The site on this DUF4258 domain-containing protein from Candidatus Roizmanbacteria poses a problem of mixed chemistry. Its loops and strands present leucine and isoleucine side chains beside amides and backbone groups, while several lysines and arginines lie close by. A binder must cover the nonpolar patches without leaving polar groups buried and unpaired. All structures and outcomes described here come from computation, and none from experiment.

The target sequence is: MRVVYSPHLKDRIKIRNFNENDPRVIFYRADKKYFDTLQNSNISIKNLIYNGAKQQLMKAFIYDKISNSVIIKTIHVESNQEIINRLKIGRYIKR

The starting binder is an antibody Fv: VH: QVQLVQSGAEVKKPGSSVKVSCKASGGSSWFRSGMISWVRQAPGQGLEWMGGIIPIVNIANYAQKFQGRVTITADESTSTAYMELSSLRSEDTAVYYCARLGKKDDDNVWGQGTTVTVSS VL: DIQMTQSPSSVSTSVGDRVTITCRASQDISYDLAWYQQKPGKAPKLLIYDAYFLASGVPSRFSGSGSGTDFTLTISTLQPEDFATYYCQQIKNIPPTFGGGTKVDIK

Structure prediction before any mutation:
Amino acid sequence: MRVVYSPHLKDRIKIRNFNENDPRVIFYRADKKYFDTLQNSNISIKNLIYNGAKQQLMKAFIYDKISNSVIIKTIHVESNQEIINRLKIGRYIKR
Amino acid sequence: QVQLVQSGAEVKKPGSSVKVSCKASGGSSWFRSGMISWVRQAPGQGLEWMGGIIPIVNIANYAQKFQGRVTITADESTSTAYMELSSLRSEDTAVYYCARLGKKDDDNVWGQGTTVTVSS
Amino acid sequence: DIQMTQSPSSVSTSVGDRVTITCRASQDISYDLAWYQQKPGKAPKLLIYDAYFLASGVPSRFSGSGSGTDFTLTISTLQPEDFATYYCQQIKNIPPTFGGGTKVDIK
Repeated sequence: MRVVYSPHLKDRIKIRNFNENDPRVIFYRADKKYFDTLQNSNISIKNLIYNGAKQQLMKAFIYDKISNSVIIKTIHVESNQEIINRLKIGRYIKR
Repeated sequence: QVQLVQSGAEVKKPGSSVKVSCKASGGSSWFRSGMISWVRQAPGQGLEWMGGIIPIVNIANYAQKFQGRVTITADESTSTAYMELSSLRSEDTAVYYCARLGKKDDDNVWGQGTTVTVSS
Repeated sequence: DIQMTQSPSSVSTSVGDRVTITCRASQDISYDLAWYQQKPGKAPKLLIYDAYFLASGVPSRFSGSGSGTDFTLTISTLQPEDFATYYCQQIKNIPPTFGGGTKVDIK
């Protein structure tokens, strides 16, 4: 099974100065996992160094059945409050 | 391929309620894992999200415009979602769709629509 | 709530023309934008997800671009079956709001 970065993710890594390898690290070594019931996508979260400090980084990914690959869609800093709110309304489901 | 099949057209008087059903083919696992949304479209108008339910946690969310008038429920045993709209007015005349609004083709599925006509 | 502003509201055009439709979000939605095509009497059909990925079976004359707040759907060479109404939708947040639609009509 291949892990593929979307074009948006590649641009976001460059523009926001993320480590190129961080999305793969979050995929394989997540601290927390959720399913996004609105987008039907998988959410993985890991604390990593970003901008000189330990921050909670999130990535979203989907499984593409046609190419038999995992497509990592985005990466961003995720607040605990946003996770709490999404769990409360049922948008995120713990995995 | 999963399908969403809706109940038939309804003609209602102002002040009454309507309840539309939306049955998923293809099994309860798909049905309960993601949000089932309700979207309406008045004649000649755009699409308007009304609300949605996440059956596995039994939590519904509503657009502010419909808060208090709409109730969305799910029955996992029949893989069926329901939308009930109360205190109907002529402005509620529309086609009502149920949908899964996911990113991929397999998780972006629309029912055929149910026409609700509100007239005296 | 995130408001989606779509323009133009309608366009009169001919087979073979290039059609461009824009969608603007009231706040940053990253790439969490879908485009739908709807023909009269039918449910909307997903054309593009994540701002520029084509849904299965969608012809390559359709393309999407943009991120953040400004998005574009392009039909490079309009075909007769492309006369329809097009909607954008954000799925960044609940409520996942739609744009007002763009009706593409024969001139």

Residues are numbered sequentially along each chain, without an antibody numbering scheme. Binder residues are marked heavy-chain or light-chain, and each mutant is compared with the working design, the best obtained up to that point.

At the outset, heavy-chain CDR-H3 and light-chain CDR-L3 converge on target Gln39. Heavy-chain Ile54, Ile56 and Ile59 lie against target Thr37, Ile89, Gly90 and Ile93, and the other light-chain loops reach target His8 and Lys73.

Modelling heavy-chain S33K with light-chain S30R suggests better binding to the target. Light-chain Ser30 only grazes target Thr74, whereas the longer arginine lies against target His76 and forms a salt bridge with Glu82, despite the nearby positive charge of Arg86. Heavy-chain residue 33 remains marginal, brushing target Phe35 and Thr37, and now Asn40. The arginine is the likelier source of the gain, although the mutations are not separated. Both enter the working design.

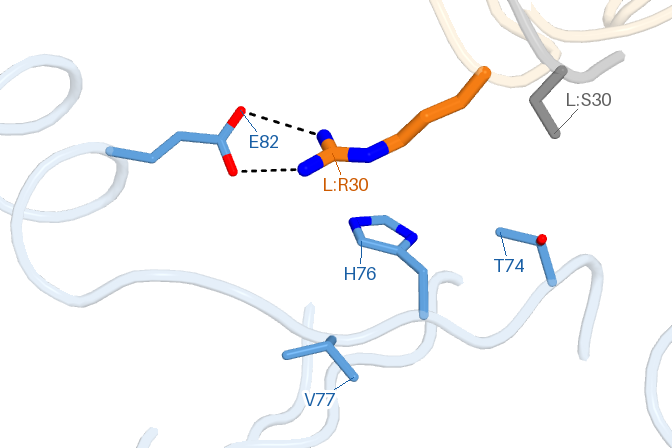
Light-chain S30R beside target Thr74, His76, Val77 and Glu82, with the old side chain gray, the new one orange and target residues blue. Here and below, any dashes link polar atoms that lie close in one sampled model; the text follows the consensus of the predictions, so the two can differ.

In the mutant combining heavy-chain L101Y and light-chain I91L, predicted binding is enhanced. Heavy-chain Leu101 scarcely reaches target Leu38, but the tyrosine packs against it and makes a backbone hydrogen bond to Asn40. Light-chain Leu91 also covers target Leu38 and still rests on Gln39, though its backbone bond to Gln39 is absent in this model. Fuller burial of the target leucine may explain the improvement, and both mutations are carried forward.

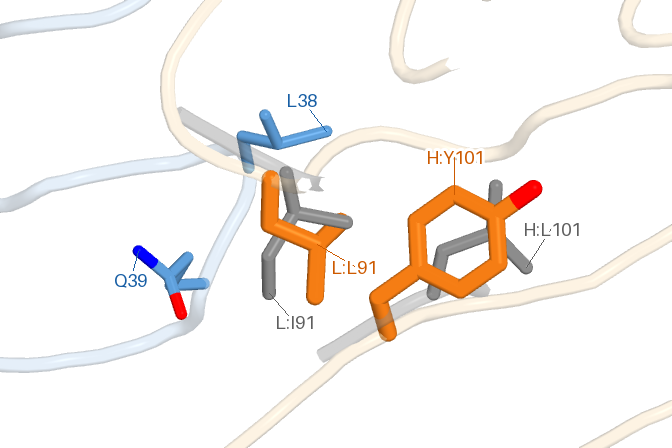
Light-chain I91L and heavy-chain L101Y around target Leu38 and Gln39.

Following heavy-chain M35Y and light-chain R30T, the binder is expected to bind less tightly. Heavy-chain Tyr35 keeps the methionine's main-chain hydrogen bond with target Thr37 and adds packing on Thr37 and Leu38. Light-chain Thr30, short and uncharged, gives up target His76 and Glu82 and finds no stable partner. That loss plausibly outweighs the added packing, and the pair is discarded.

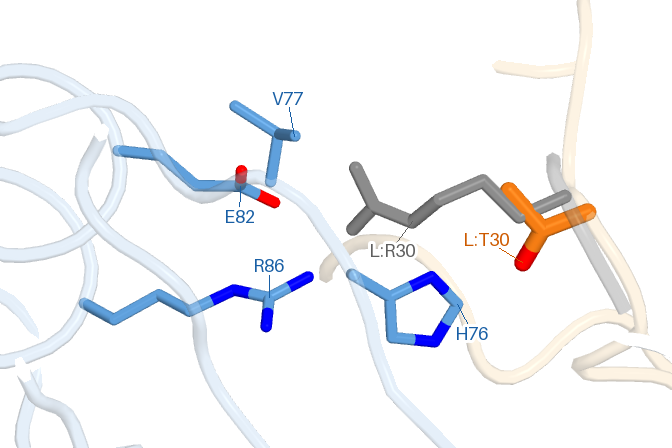
Light-chain R30T near target His76, Val77, Glu82 and Arg86.

Consider light-chain F53D. Relative to the working design, the computed affinity is raised. The CDR-L2 phenylalanine rests on target Ser6 and His8, while the aspartate forms a salt bridge with Lys73. Nearby, light-chain Tyr49 shifts its hydrogen bond from target Lys73 to Gln39, and heavy-chain Lys103 comes to pack on target Lys73. A complementary charge appears to be worth more here than an aromatic contact, and the mutation is retained.

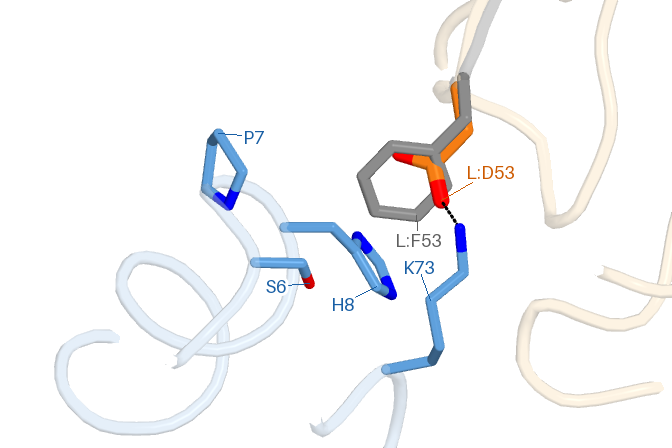
Light-chain F53D with target Ser6, Pro7, His8 and Lys73.

With heavy-chain K104Q in place, the model suggests about the same binding. Glutamine, like lysine, packs on target Ile62 and hydrogen-bonds to the backbone of Tyr63. A long side chain with a donor at its tip seems sufficient, with or without charge. The working design keeps the lysine.

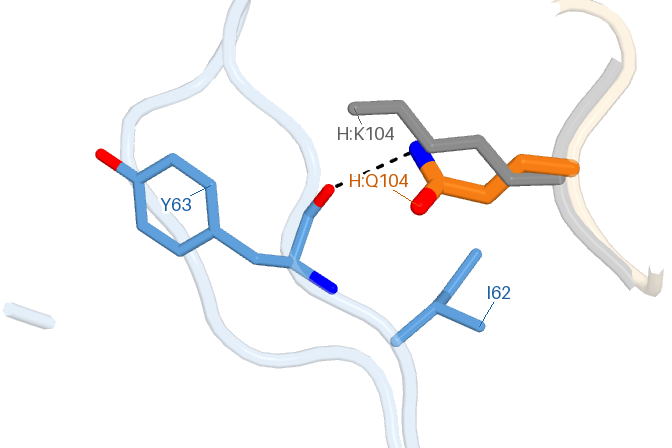
Heavy-chain K104Q beside target Ile62 and Tyr63.

In silico, heavy-chain R100Y with light-chain R30G should lower affinity. Heavy-chain Tyr100 hydrogen-bonds to target Asn40, which the arginine only brushes, but light-chain Gly30 has no side chain to engage target His76 or Glu82. CDR-H3 also loses its packing on target Leu38 and its main-chain bond with Gln39. The result again points toward light-chain Arg30, though the disturbed loop may contribute. Neither mutation is kept.

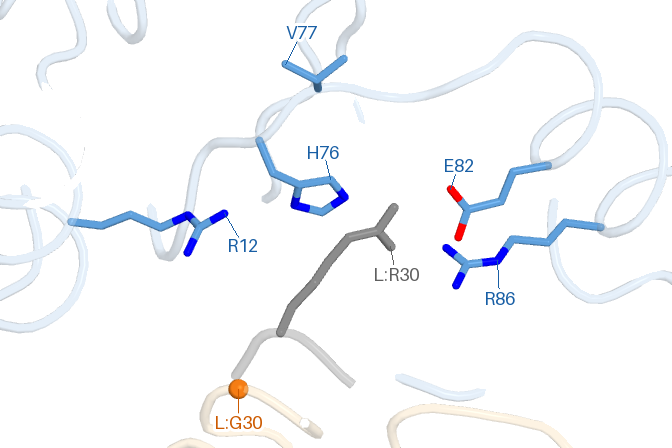
Light-chain R30G near target Arg12, His76, Val77, Glu82 and Arg86.

Evaluating heavy-chain G34D suggests poorer binding. The glycine lies just within reach of target Thr37 and Asn40, and the aspartate packs on Phe35 and hydrogen-bonds to Asn40. Elsewhere, target Gln39 exchanges a hydrogen bond with light-chain Tyr49 for one with heavy-chain Lys103. These contacts do not explain the decline, which may reflect the cost of partly burying a carboxylate or of constraining CDR-H1. Glycine stays.

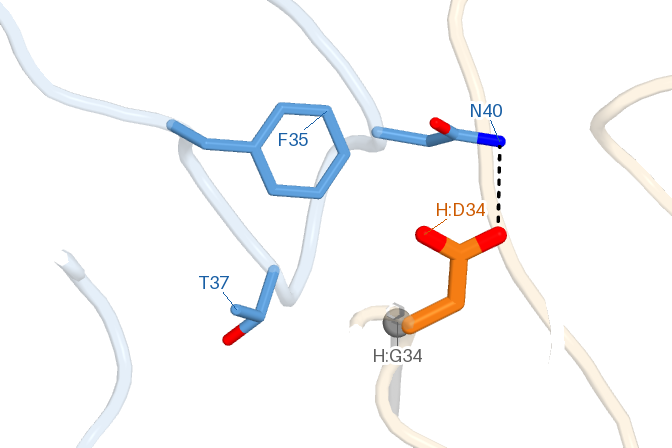
Heavy-chain G34D among target Phe35, Thr37 and Asn40.

For the mutant pairing heavy-chain G34D with light-chain L91G, predicted binding is greatly diminished. No reliable complex emerges, so new contacts cannot be assigned. In the working design, light-chain Leu91 covers target Leu38 and Gln39 while its backbone bonds to Gln39 and Arg91. Since the aspartate alone does less harm, removing this central side chain probably accounts for the further loss. The mutant is set aside.

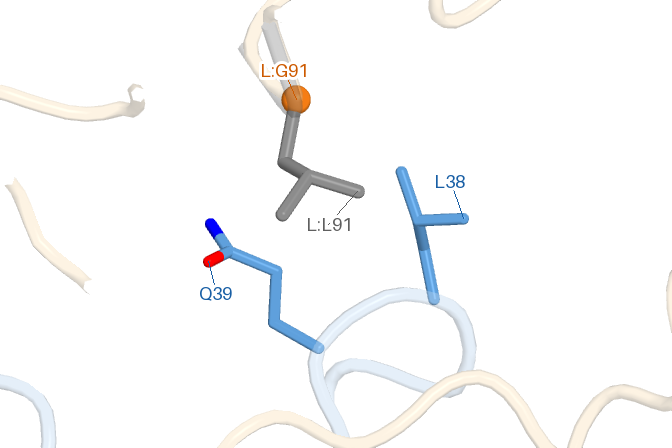
Light-chain L91G beside target Leu38 and Gln39, with the mutant laid onto the working design's pose.

After heavy-chain D107L and light-chain L91H, the binder is predicted to hold the target less tightly. Heavy-chain Leu107 largely loses the aspartate's contact with target Asn40. Light-chain His91 retains the backbone bonds and the packing on target Leu38 but no longer packs on Gln39, and heavy-chain Tyr101 shifts from Leu38 to Gln39. A polar ring may fit this junction less well than leucine, but either mutation could be responsible, and neither is adopted.

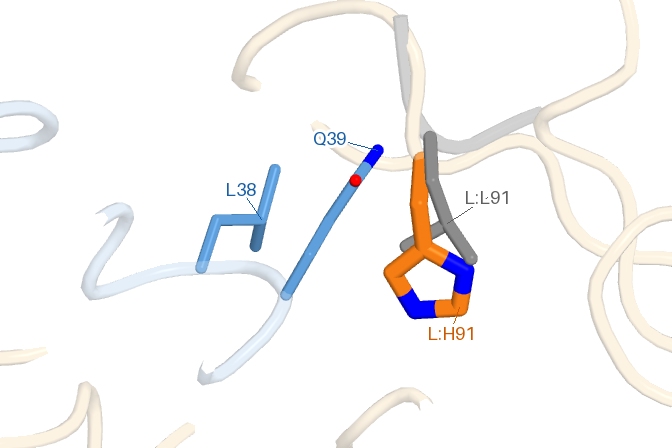
Light-chain L91H with target Leu38 and Gln39.

Consider heavy-chain I54Q together with heavy-chain Y101W. The modelled affinity is sharply lowered. Heavy-chain Ile54 sits against target Thr37 and Gly90, whereas the glutamine merely skims Leu87, Gly90 and Ile93. Heavy-chain Trp101 lacks the tyrosine's contacts with target Leu38 and Asn40 and only brushes Thr37 and Ile89. The changed neighbours imply a displaced binder, though this mutant alone cannot show which mutation moves it. The working design is unchanged.

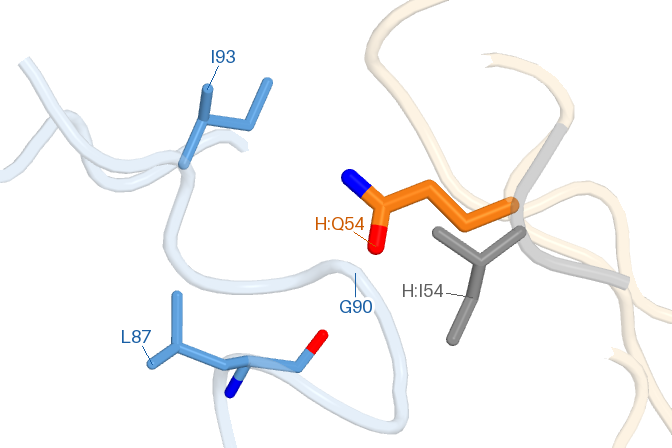
Heavy-chain I54Q near target Leu87, Gly90 and Ile93, with the earlier binder laid onto the new pose.

With heavy-chain K103S and K104G, the binder plausibly binds worse, according to the model. Heavy-chain Lys103 stretches across target Gln39, Ser41, Ala60 and Lys73 and pairs its main chain with that of Gln39, while serine makes only glancing contact. Heavy-chain Gly104 abandons target Ile62 and Tyr63. The lysines probably serve through their long hydrocarbon segments, which these small residues cannot replace, and both are retained.

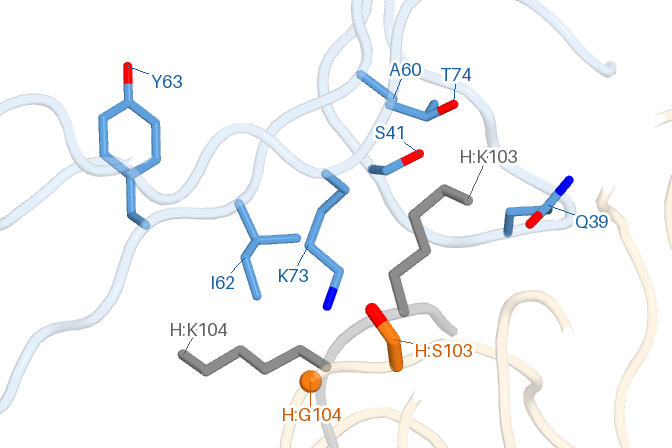
Heavy-chain K103S and K104G facing target Gln39, Ser41, Ala60, Ile62, Tyr63, Lys73 and Thr74.

In silico, heavy-chain M35L should scarcely alter affinity. The main-chain hydrogen bond with target Thr37 persists, as it does with tyrosine, and the leucine adds packing on Leu38 without evident benefit. This position seems to act chiefly through its backbone, and methionine remains.

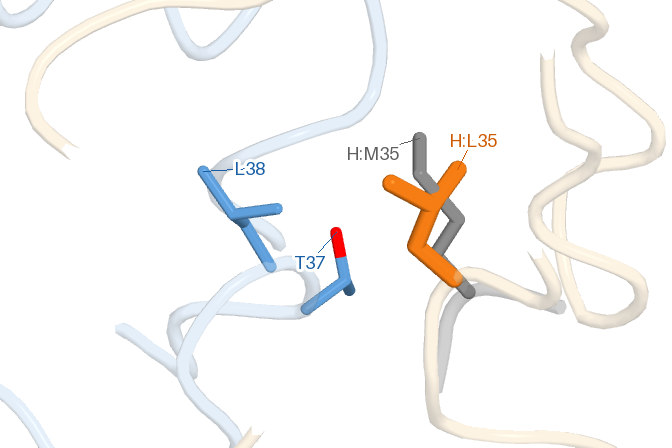
Heavy-chain M35L beside target Thr37 and Leu38.

Modelling heavy-chain I54V with heavy-chain K103Q suggests weaker binding. The shorter valine still touches target Thr37 but loses Gly90. The glutamine hydrogen-bonds to target Gln39, yet lacks the lysine's main-chain pairing and broad packing. Both mutations reduce surface coverage, so either may contribute, and both are dropped.

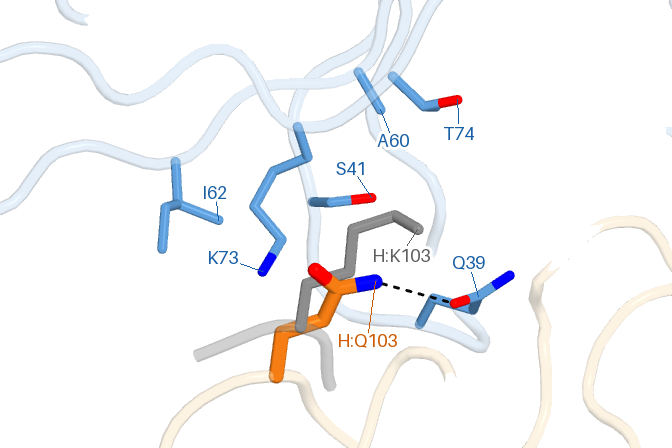
Heavy-chain K103Q with target Gln39, Ser41, Ala60, Ile62, Lys73 and Thr74.

In the heavy-chain D107M mutant, predicted binding is essentially preserved. Methionine packs on target Asn40 as the aspartate does, while heavy-chain Lys104 trades its bond to the backbone of target Tyr63 for a salt bridge with Asp64. The negative charge at heavy-chain position 107 thus appears dispensable, but with no gain the aspartate stays.

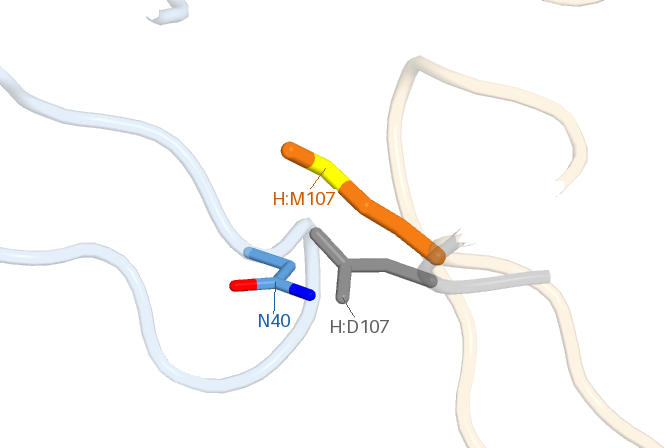
Heavy-chain D107M next to target Asn40.

Following heavy-chain I59L and light-chain Y49H, the binder is expected to bind about as tightly as the working design. Leucine reproduces the isoleucine's packing on target Ile89. At the light-chain framework position, histidine loses the tyrosine's hydrogen bond and packing with target Gln39 and only grazes Lys73. Those contacts seem to matter little, unless the leucine compensates. Neither mutation is taken up.

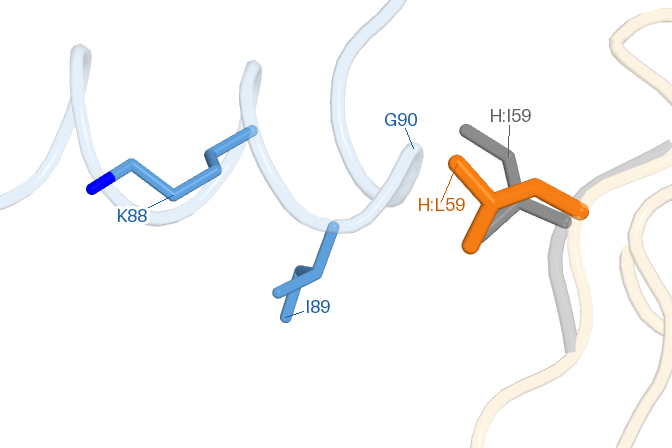
Heavy-chain I59L near target Lys88, Ile89 and Gly90.

Consider heavy-chain G102R with light-chain D32L. The predicted affinity is lowered. Heavy-chain Gly102 lies lightly against target Leu38, Gln39 and Asn40, and the arginine does no more than brush Asn40. Light-chain Leu32 cannot replace the aspartate's hydrogen bond to target Gln39. CDR-H3 again loses its packing on target Leu38 and its main-chain bond with Gln39. Crowding of the loop, the missing polar partner or both may be responsible, and the pair is rejected.

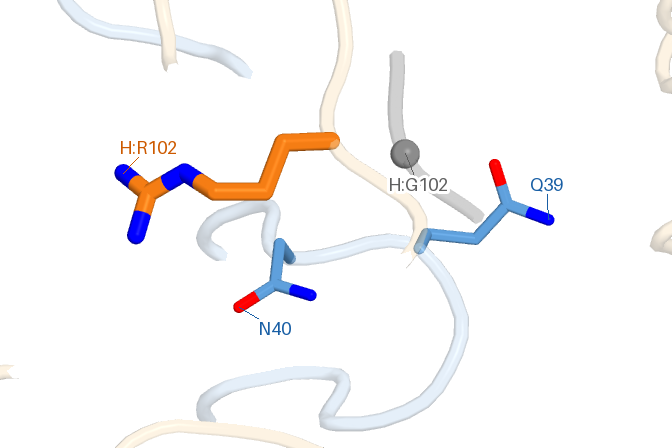
Heavy-chain G102R beside target Gln39 and Asn40.

With heavy-chain Y101W alone, computed binding is about the same. Tryptophan preserves both the packing on target Leu38 and the backbone hydrogen bond to Asn40, so either aromatic residue appears to fit. The large loss in the earlier double mutant is therefore more reasonably attributed to heavy-chain I54Q, alone or in combination with the larger ring. Tyrosine is kept.

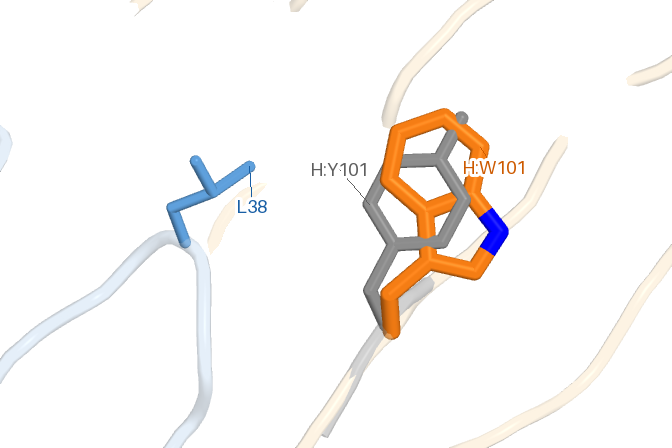
Heavy-chain Y101W against target Leu38.

The best design overall carries heavy-chain S33K and L101Y with light-chain S30R, F53D and I91L. It is predicted to bind far better than the starting antibody, with a confidently modelled interface.

Its sequence is: VH: QVQLVQSGAEVKKPGSSVKVSCKASGGSSWFRKGMISWVRQAPGQGLEWMGGIIPIVNIANYAQKFQGRVTITADESTSTAYMELSSLRSEDTAVYYCARYGKKDDDNVWGQGTTVTVSS VL: DIQMTQSPSSVSTSVGDRVTITCRASQDIRYDLAWYQQKPGKAPKLLIYDAYDLASGVPSRFSGSGSGTDFTLTISTLQPEDFATYYCQQLKNIPPTFGGGTKVDIK

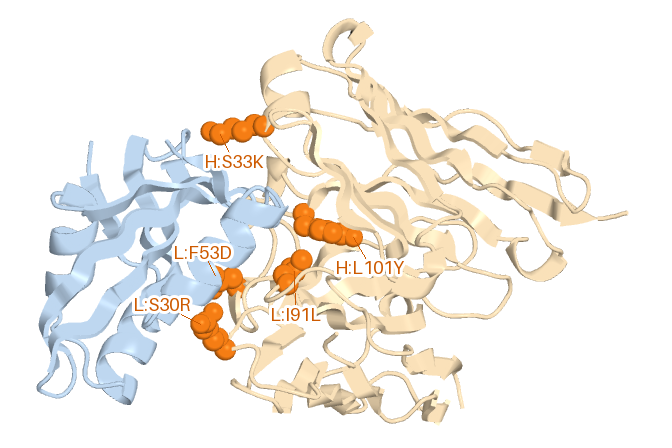
The final complex, with the target pale blue, the binder pale orange and the side chains that differ from the start as orange spheres.

The predictions favor a binder that encloses target Leu38 and Gln39. Leucine at light-chain position 91 and a large aromatic residue at heavy-chain 101 supply the nonpolar cover, light-chain Asp32 offers a polar partner, and heavy-chain Lys103 provides main-chain pairing and extended packing. On the adjoining surface, they favor isoleucine at heavy-chain 54 against target Thr37 and Gly90, and an aliphatic residue at heavy-chain 59 against Ile89. At the rim, they favor matched charges, with light-chain Arg30 facing target Glu82 and light-chain Asp53 facing Lys73, the latter being the only gain traced to a single mutation.

Heavy-chain positions 35, 104 and 107 tolerate leucine, glutamine and methionine, respectively, without predicted benefit. The models disfavor aspartate at heavy-chain 34, even though it adds contacts. On the less direct evidence of paired mutations, they also argue against shortening light-chain Arg30 or heavy-chain Lys103, placing glycine or histidine at light-chain 91, making heavy-chain 54 polar, and enlarging heavy-chain Gly102 while removing light-chain Asp32.